Design review of a minibinder against a Chloroflexota diphosphokinase

The site posed a problem of mixed chemistry: a binder had to cover nonpolar side chains on a helix and nearby strands while accommodating charged residues and polar backbone groups. The target was 2-amino-4-hydroxy-6-hydroxymethyldihydropteridine diphosphokinase from Chloroflexota, and the binder was a 70-residue miniprotein. All structures and binding effects here were model predictions, and experiments might show otherwise.

Target sequence: MIMSEIFLSLGSNIIKKEFWIKKAICNLSSFCKIDTISSFYYTAPEGFSNQPWFCNIVCRGMTQYNPFELLLKIKEIENTIGFKRPFINGPRTIDIDILFYESLQLSVPGLVIPHPNLDSRIFVLEPLLEVAPNFIHPTLKKSVLEISKLFKQSRVDKIRVDKRVYT

Starting binder: MKIEVRDAPKLLRRLEKKVGKGNYQEVAKELEKVDLEALEEVYEIAKERGYSNPLLAIIKFALRVKRKRQ

Predicted starting complex, target first:
Amino acid sequence: MIMSEIFLSLGSNIIKKEFWIKKAICNLSSFCKIDTISSFYYTAPEGFSNQPWFCNIVCRGMTQYNPFELLLKIKEIENTIGFKRPFINGPRTIDIDILFYESLQLSVPGLVIPHPNLDSRIFVLEPLLEVAPNFIHPTLKKSVLEISKLFKQSRVDKIRVDKRVYT
Amino acid sequence: MKIEVRDAPKLLRRLEKKVGKGNYQEVAKELEKVDLEALEEVYEIAKERGYSNPLLAIIKFALRVKRKRQ
């Protein structure tokens, strides 16, 4: 059986966001071997918005499933955890994104790997840096550490990030 | 693109081989070209004849994308 290395980003910005992230990890563990989980990272929504802070983690694991099987299972988790949406454009209880699937480069409507925005989002880069600083982005040909340094050099303003150890 | 029911097994066997080789991009792009109605029939045929779970997942994914456009 062939196992493939994956990196996933999980995020929530609703009440009990840490609980929902842990619930999602528990569900993922039923079909992935999760071996590394970052600290919780908290980021303010775009400056001084009144929106709740996001909580994000990145995890590393191994899966026997192809990227499409994995995505479909992930979507099932998001639907199961989030089936009590309050209204309309209400925030999701949990967002789970595939960051990397081995060194695969895949781009079709609805599934892009590596995730197209990971190199511009501090709430992905910081937890990813904690988990896999030396991982080589297959498109950019740079390590996560190098990408993080370039991101920090390009910033005009300071983005506040708080973190708390995953427990 | 329309696909007649009689042509579905030939398409499915070819896609099955590509999935087995890890050619996911190519398979997904071929399925994107298939009309929703035809793809629904291809999916039912694939289930009925017991094609692999990796292939069924890509077809199911393509159906989800097309159904959202409706």

Each mutant was made from, and compared with, the working design, meaning the best binder up to that point. Mutations were carried forward only where stated.

1. A28V enlarged an alanine in binder helix 2 that rested against target V108. The mutant was expected to bind far more strongly than the starting binder and became the working design. The valine reached target F68 as well as V108. Fuller nonpolar packing probably outweighed the loss of the contact between binder E32 and target P109.

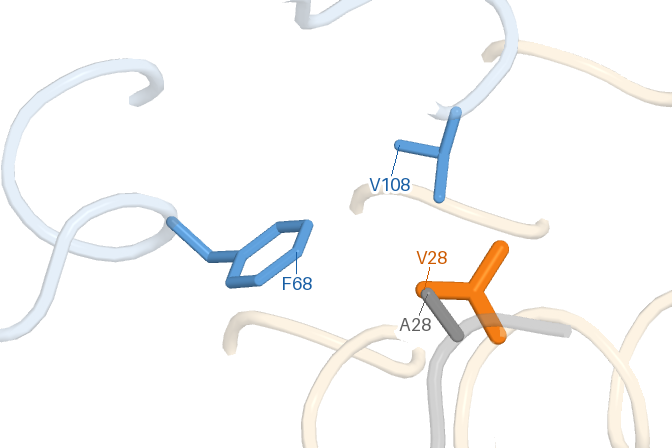
A28V beside target F68 and V108, with the old side chain gray, the new one orange and target residues blue. Here and below, any dashes link polar atoms that lie close in one sampled model; the description keeps to bonds found in a majority of the models.

2. R69W replaced a helix 4 arginine that only grazed target P109. Predicted affinity came out behind that of the working design. Tryptophan made the same marginal contact, and the backbone of binder P54 gained a hydrogen bond to target N66. Neither explained the decline.

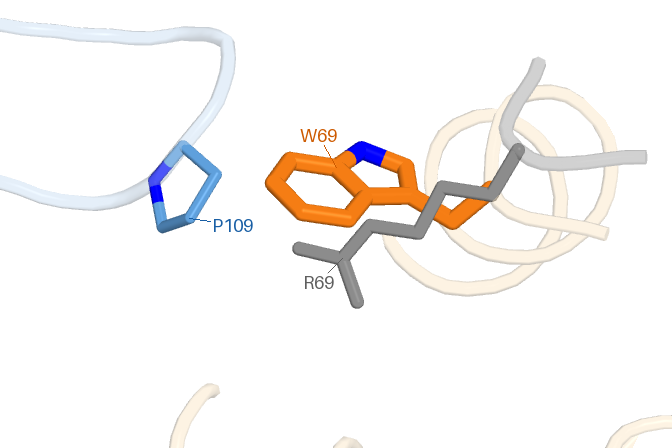
R69W near target P109.

3. Q25N shortened a helix 2 glutamine that lay against target L106 and S107 and hydrogen-bonded to the S107 backbone. So mutated, the binder was predicted to bind less strongly. Asparagine bonded to the backbone of both target Q105 and S107 but gave up the packing, suggesting that the added bond did not make up for its shorter reach.

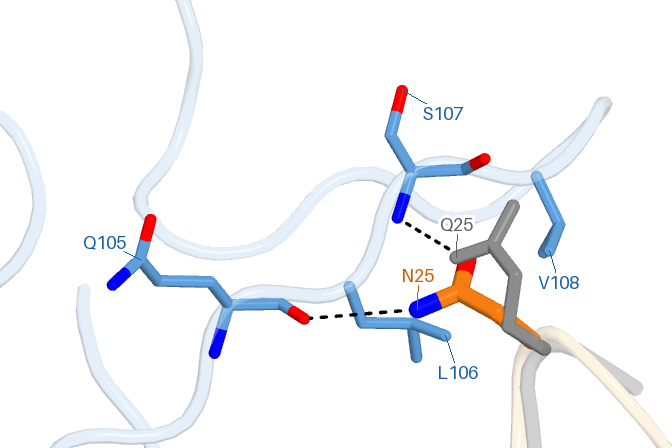
Q25N with target Q105, L106, S107 and V108.

4. A57S added a hydroxyl to a helix 4 alanine nestled against target F68 and E69. The mutant was modelled as a far weaker binder than the working design. Serine kept E69 and hydrogen-bonded to target N66, but lost F68. Binder N53 gained a hydrogen bond to E69, binder Y24 left target P67, and binder R64 approached the like charge of target K75. The new bonds apparently could not repay the disturbed packing and possible repulsion.

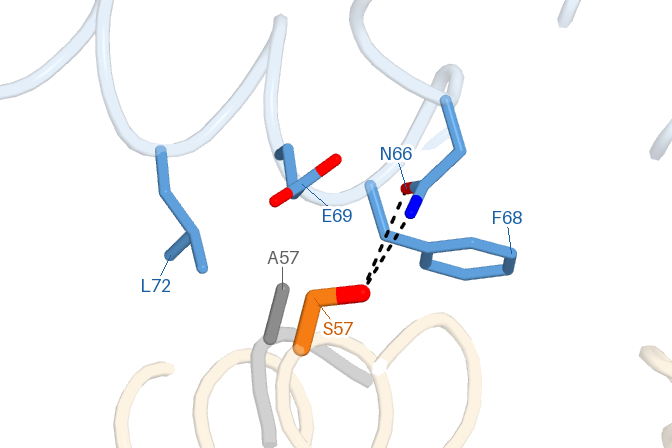
A57S among target N66, F68, E69 and L72.

5. R64Y put an aromatic ring in place of a helix 4 arginine that lay against target K75. Computed target engagement was greatly reduced. Tyrosine found no stable contact, perhaps because its rigid ring could not follow the path of a flexible chain.

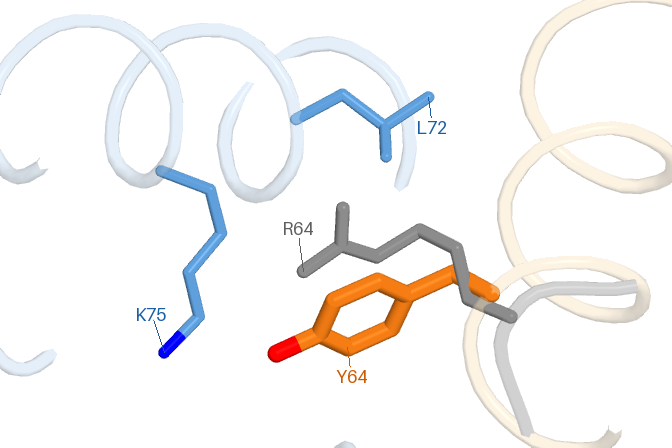
R64Y near target L72 and K75.

6. R64M exchanged the same arginine, beside target K75, for methionine. The mutation was predicted to enhance affinity and joined A28V in the working design. Methionine settled against target L72. It probably suited the position by staying flexible while offering a nonpolar surface and removing a positive charge near K75.

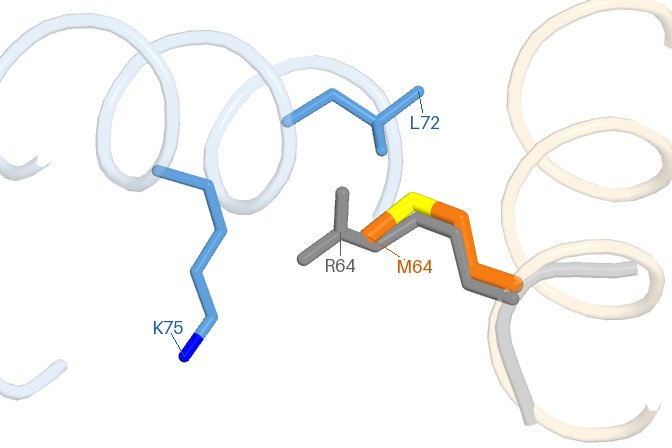
R64M with target L72 and K75.

7. Q25A removed the helix 2 amide that bonded to the backbone of target S107. Binding was expected to be far weaker than that of the working design. Alanine merely brushed target L106 and V108, and binder Y24 lost target L104. The missing hydrogen bond had probably helped to position this part of the helix.

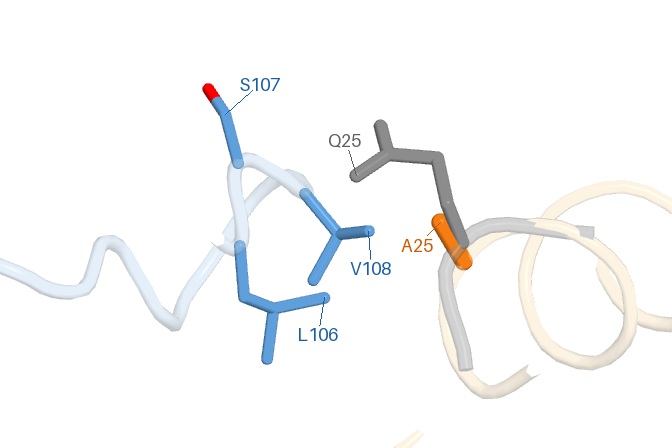
Q25A beside target L106, S107 and V108.

8. F61I replaced the helix 4 ring that contacted target F68, L71, V108, G110 and L111. Predicted affinity came out about even, and F61 stayed. Isoleucine touched target F68, L71 and L72. Binder Q25 and E32 picked up target V108 and P109 respectively, while binder Y24 and M64 lost target L104 and L72. The gains and losses may have cancelled.

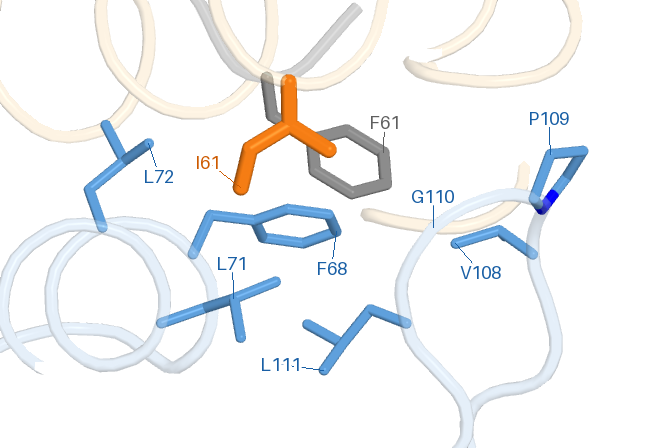
F61I among target F68, L71, L72 and V108 through L111.

9. P54S substituted serine for a helix 4 proline resting on target E69. With this change, the binder was predicted to hold the target less strongly. Serine only skimmed target N66 and E69, and binder Y24 lost target L104. The proline ring may have supplied both contact surface and a useful backbone constraint.

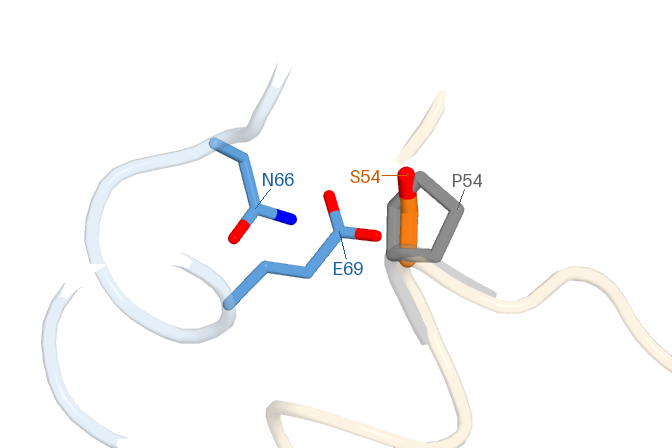
P54S near target N66 and E69.

10. G22R placed arginine at a binder loop position where glycine had no consistent contact with the target. The mutant was a stronger predicted binder and became the working design, retaining A28V and R64M. Arginine formed a salt bridge with target E102. Reaching this complementary charge without giving up other contacts likely accounted for the gain.

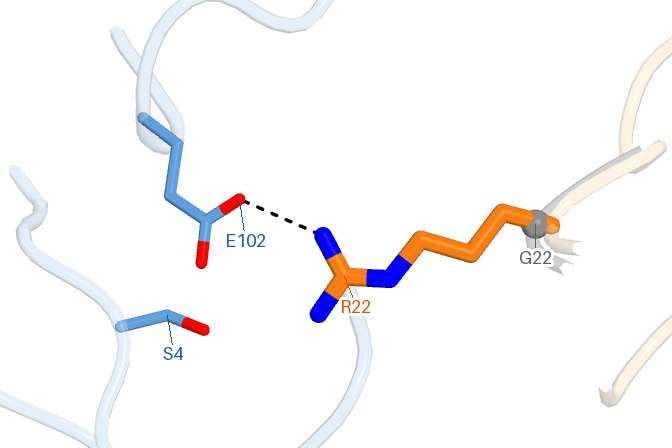
G22R with target S4 and E102.

11. Y24A removed a helix 2 ring that covered target P67, F68 and L104. Modelled engagement fell sharply. Alanine retained only F68, and the binder also lost the R22 salt bridge, the P54 backbone bond to target N66 and the A57 contact with target F68. Although binder Q25 and E32 gained target L106 and P109, the scattered losses suggested that tyrosine helped seat both helices.

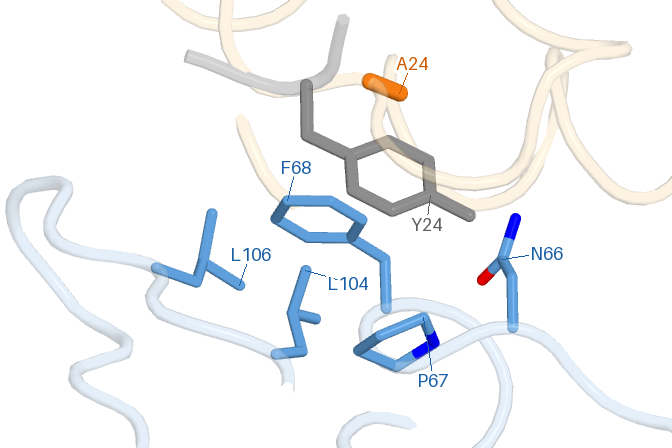
Y24A among target N66, P67, F68, L104 and L106.

12. F61K introduced lysine where the helix 4 phenylalanine met target F68, L71, V108, G110 and L111. The prediction classed it as affinity-reducing. Lysine kept F68, L71 and G110, while binder M64 lost target L72 and K75. Since isoleucine had been tolerated, a charge in nonpolar surroundings was a likelier cause than the missing ring.

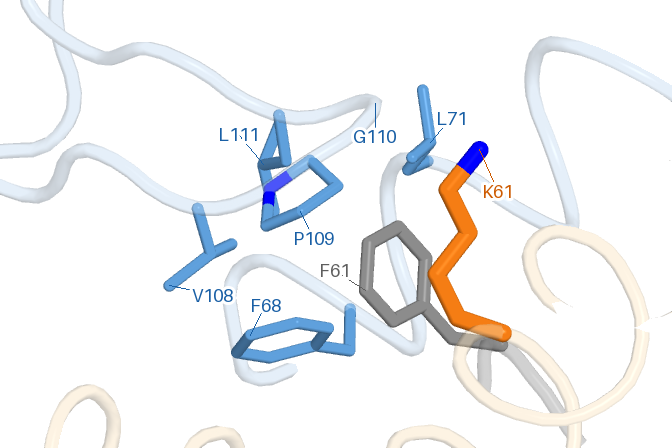
F61K with target F68, L71 and V108 through L111.

13. P54L replaced the helix 4 proline, which touched target E69 and bonded through its backbone to target N66. Expected binding was far weaker than that of the working design. Leucine leaned on N66 but kept neither original interaction. The binder's R22 salt bridge disappeared, and its Y24 left target P67 and L104. As with serine, proline's shape seemed to be missed, and extra bulk may have compounded the problem.

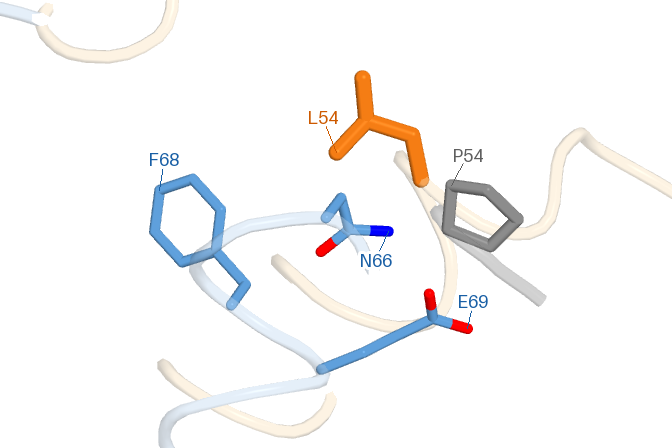
P54L beside target N66, F68 and E69.

14. Q25A was tried again, now with binder R22 present, removing the same hydrogen bond to the backbone of target S107. Computed affinity came out far behind. The binder adopted a different pose, with the alanine against target F68, which supported the inference that glutamine helped fix its orientation.

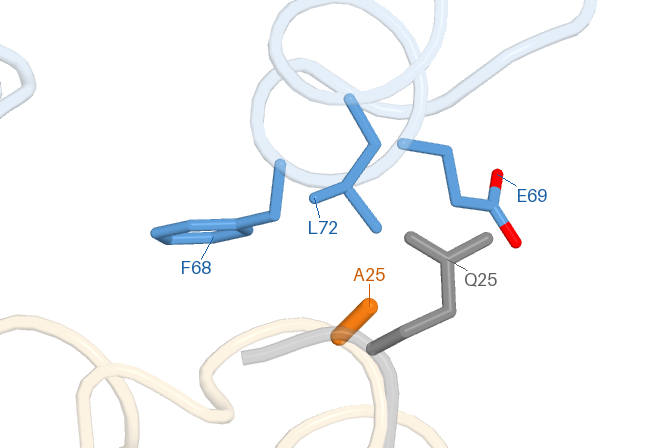
Q25A with target F68, E69 and L72, the old binder laid onto the new pose.

15. R69D reversed the charge of the helix 4 arginine at the fringe of target P109. The resulting binder was predicted to bind about as strongly, and the mutation was not kept. Aspartate made no lasting target contact, so charge at this position appeared to matter little.

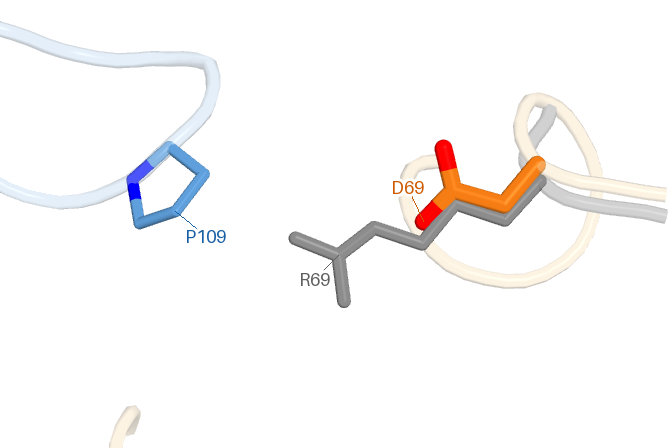
R69D near target P109.

16. R69Y swapped that arginine, with its glancing contact on target P109, for tyrosine. In modelled binding the mutant was much the same as the working design, which stayed unchanged. Tyrosine did not engage the target steadily, and binder M64 lost target L72. The contacts did not reveal why tyrosine was tolerated when tryptophan was not.

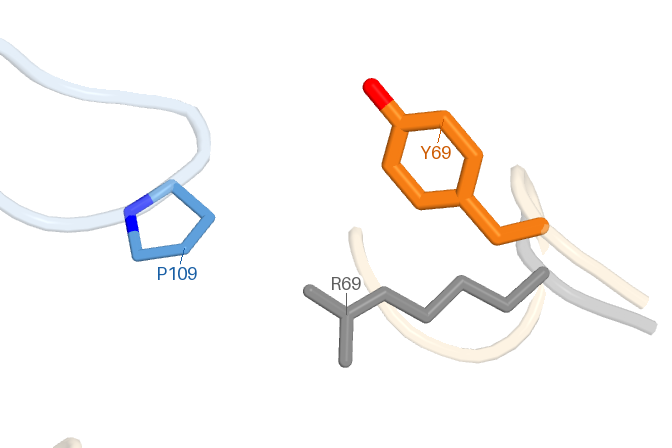
R69Y near target P109.

17. A57D put a carboxylate on the helix 4 alanine that sat against target F68 and E69. Predicted engagement was greatly reduced. The binder shifted to another pose, where aspartate touched target L106 and hydrogen-bonded to the backbone of target S107. Together with A57S, this suggested that the original spot disfavored larger, polar groups, with repulsion from E69 a possible further cost here.

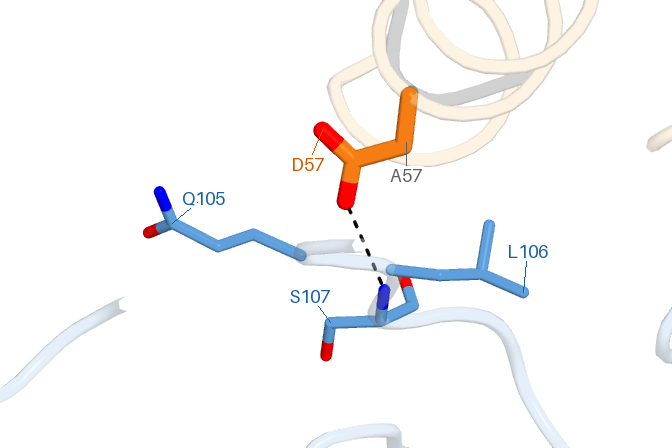
A57D with target Q105, L106 and S107, the old binder laid onto the new pose.

18. M64F exchanged the helix 4 methionine, then lying along target L72 and K75, for phenylalanine. The mutation was computed to lower affinity. Like tyrosine before it, phenylalanine found no stable contact, implying that nonpolar character was insufficient without a suitable shape.

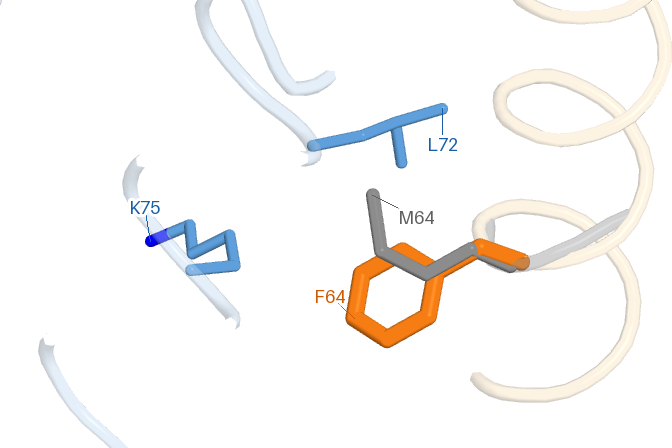
M64F near target L72 and K75.

The best design overall was G22R+A28V+R64M. It was predicted to bind far more strongly than the starting binder, and its interface was modelled with confidence.

Final binder: MKIEVRDAPKLLRRLEKKVGKRNYQEVVKELEKVDLEALEEVYEIAKERGYSNPLLAIIKFALMVKRKRQ

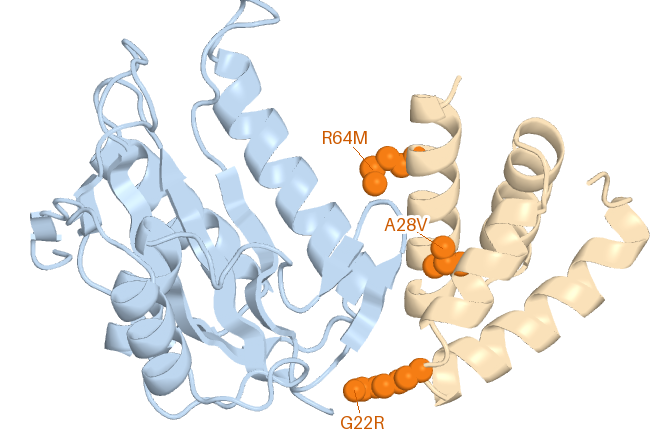
The final complex, with the target pale blue, the binder pale orange and the side chains of G22R+A28V+R64M as orange spheres.

The predictions favored a nonpolar core around target F68, formed by binder Y24, V28, A57, I58 and F61. Position 24 did much better with tyrosine's broad ring than with alanine, position 28 with valine than with alanine, and position 57 with a small nonpolar side chain. Position 61 accepted phenylalanine or isoleucine. Alongside this core, binder K60 and M64 covered target L72, with a flexible, uncharged chain preferred at 64.

Around the core, the predictions favored a positive charge at binder position 22 for target E102, glutamine at 25 for the backbone of target S107, and proline at 54 beside target N66 and E69. None of the substitutions at binder position 69 helped. The binder changes they disfavored were shortening Y24 or Q25, replacing P54, and introducing polarity at 57, a positive charge at 61, an aromatic ring at 64 or tryptophan at 69.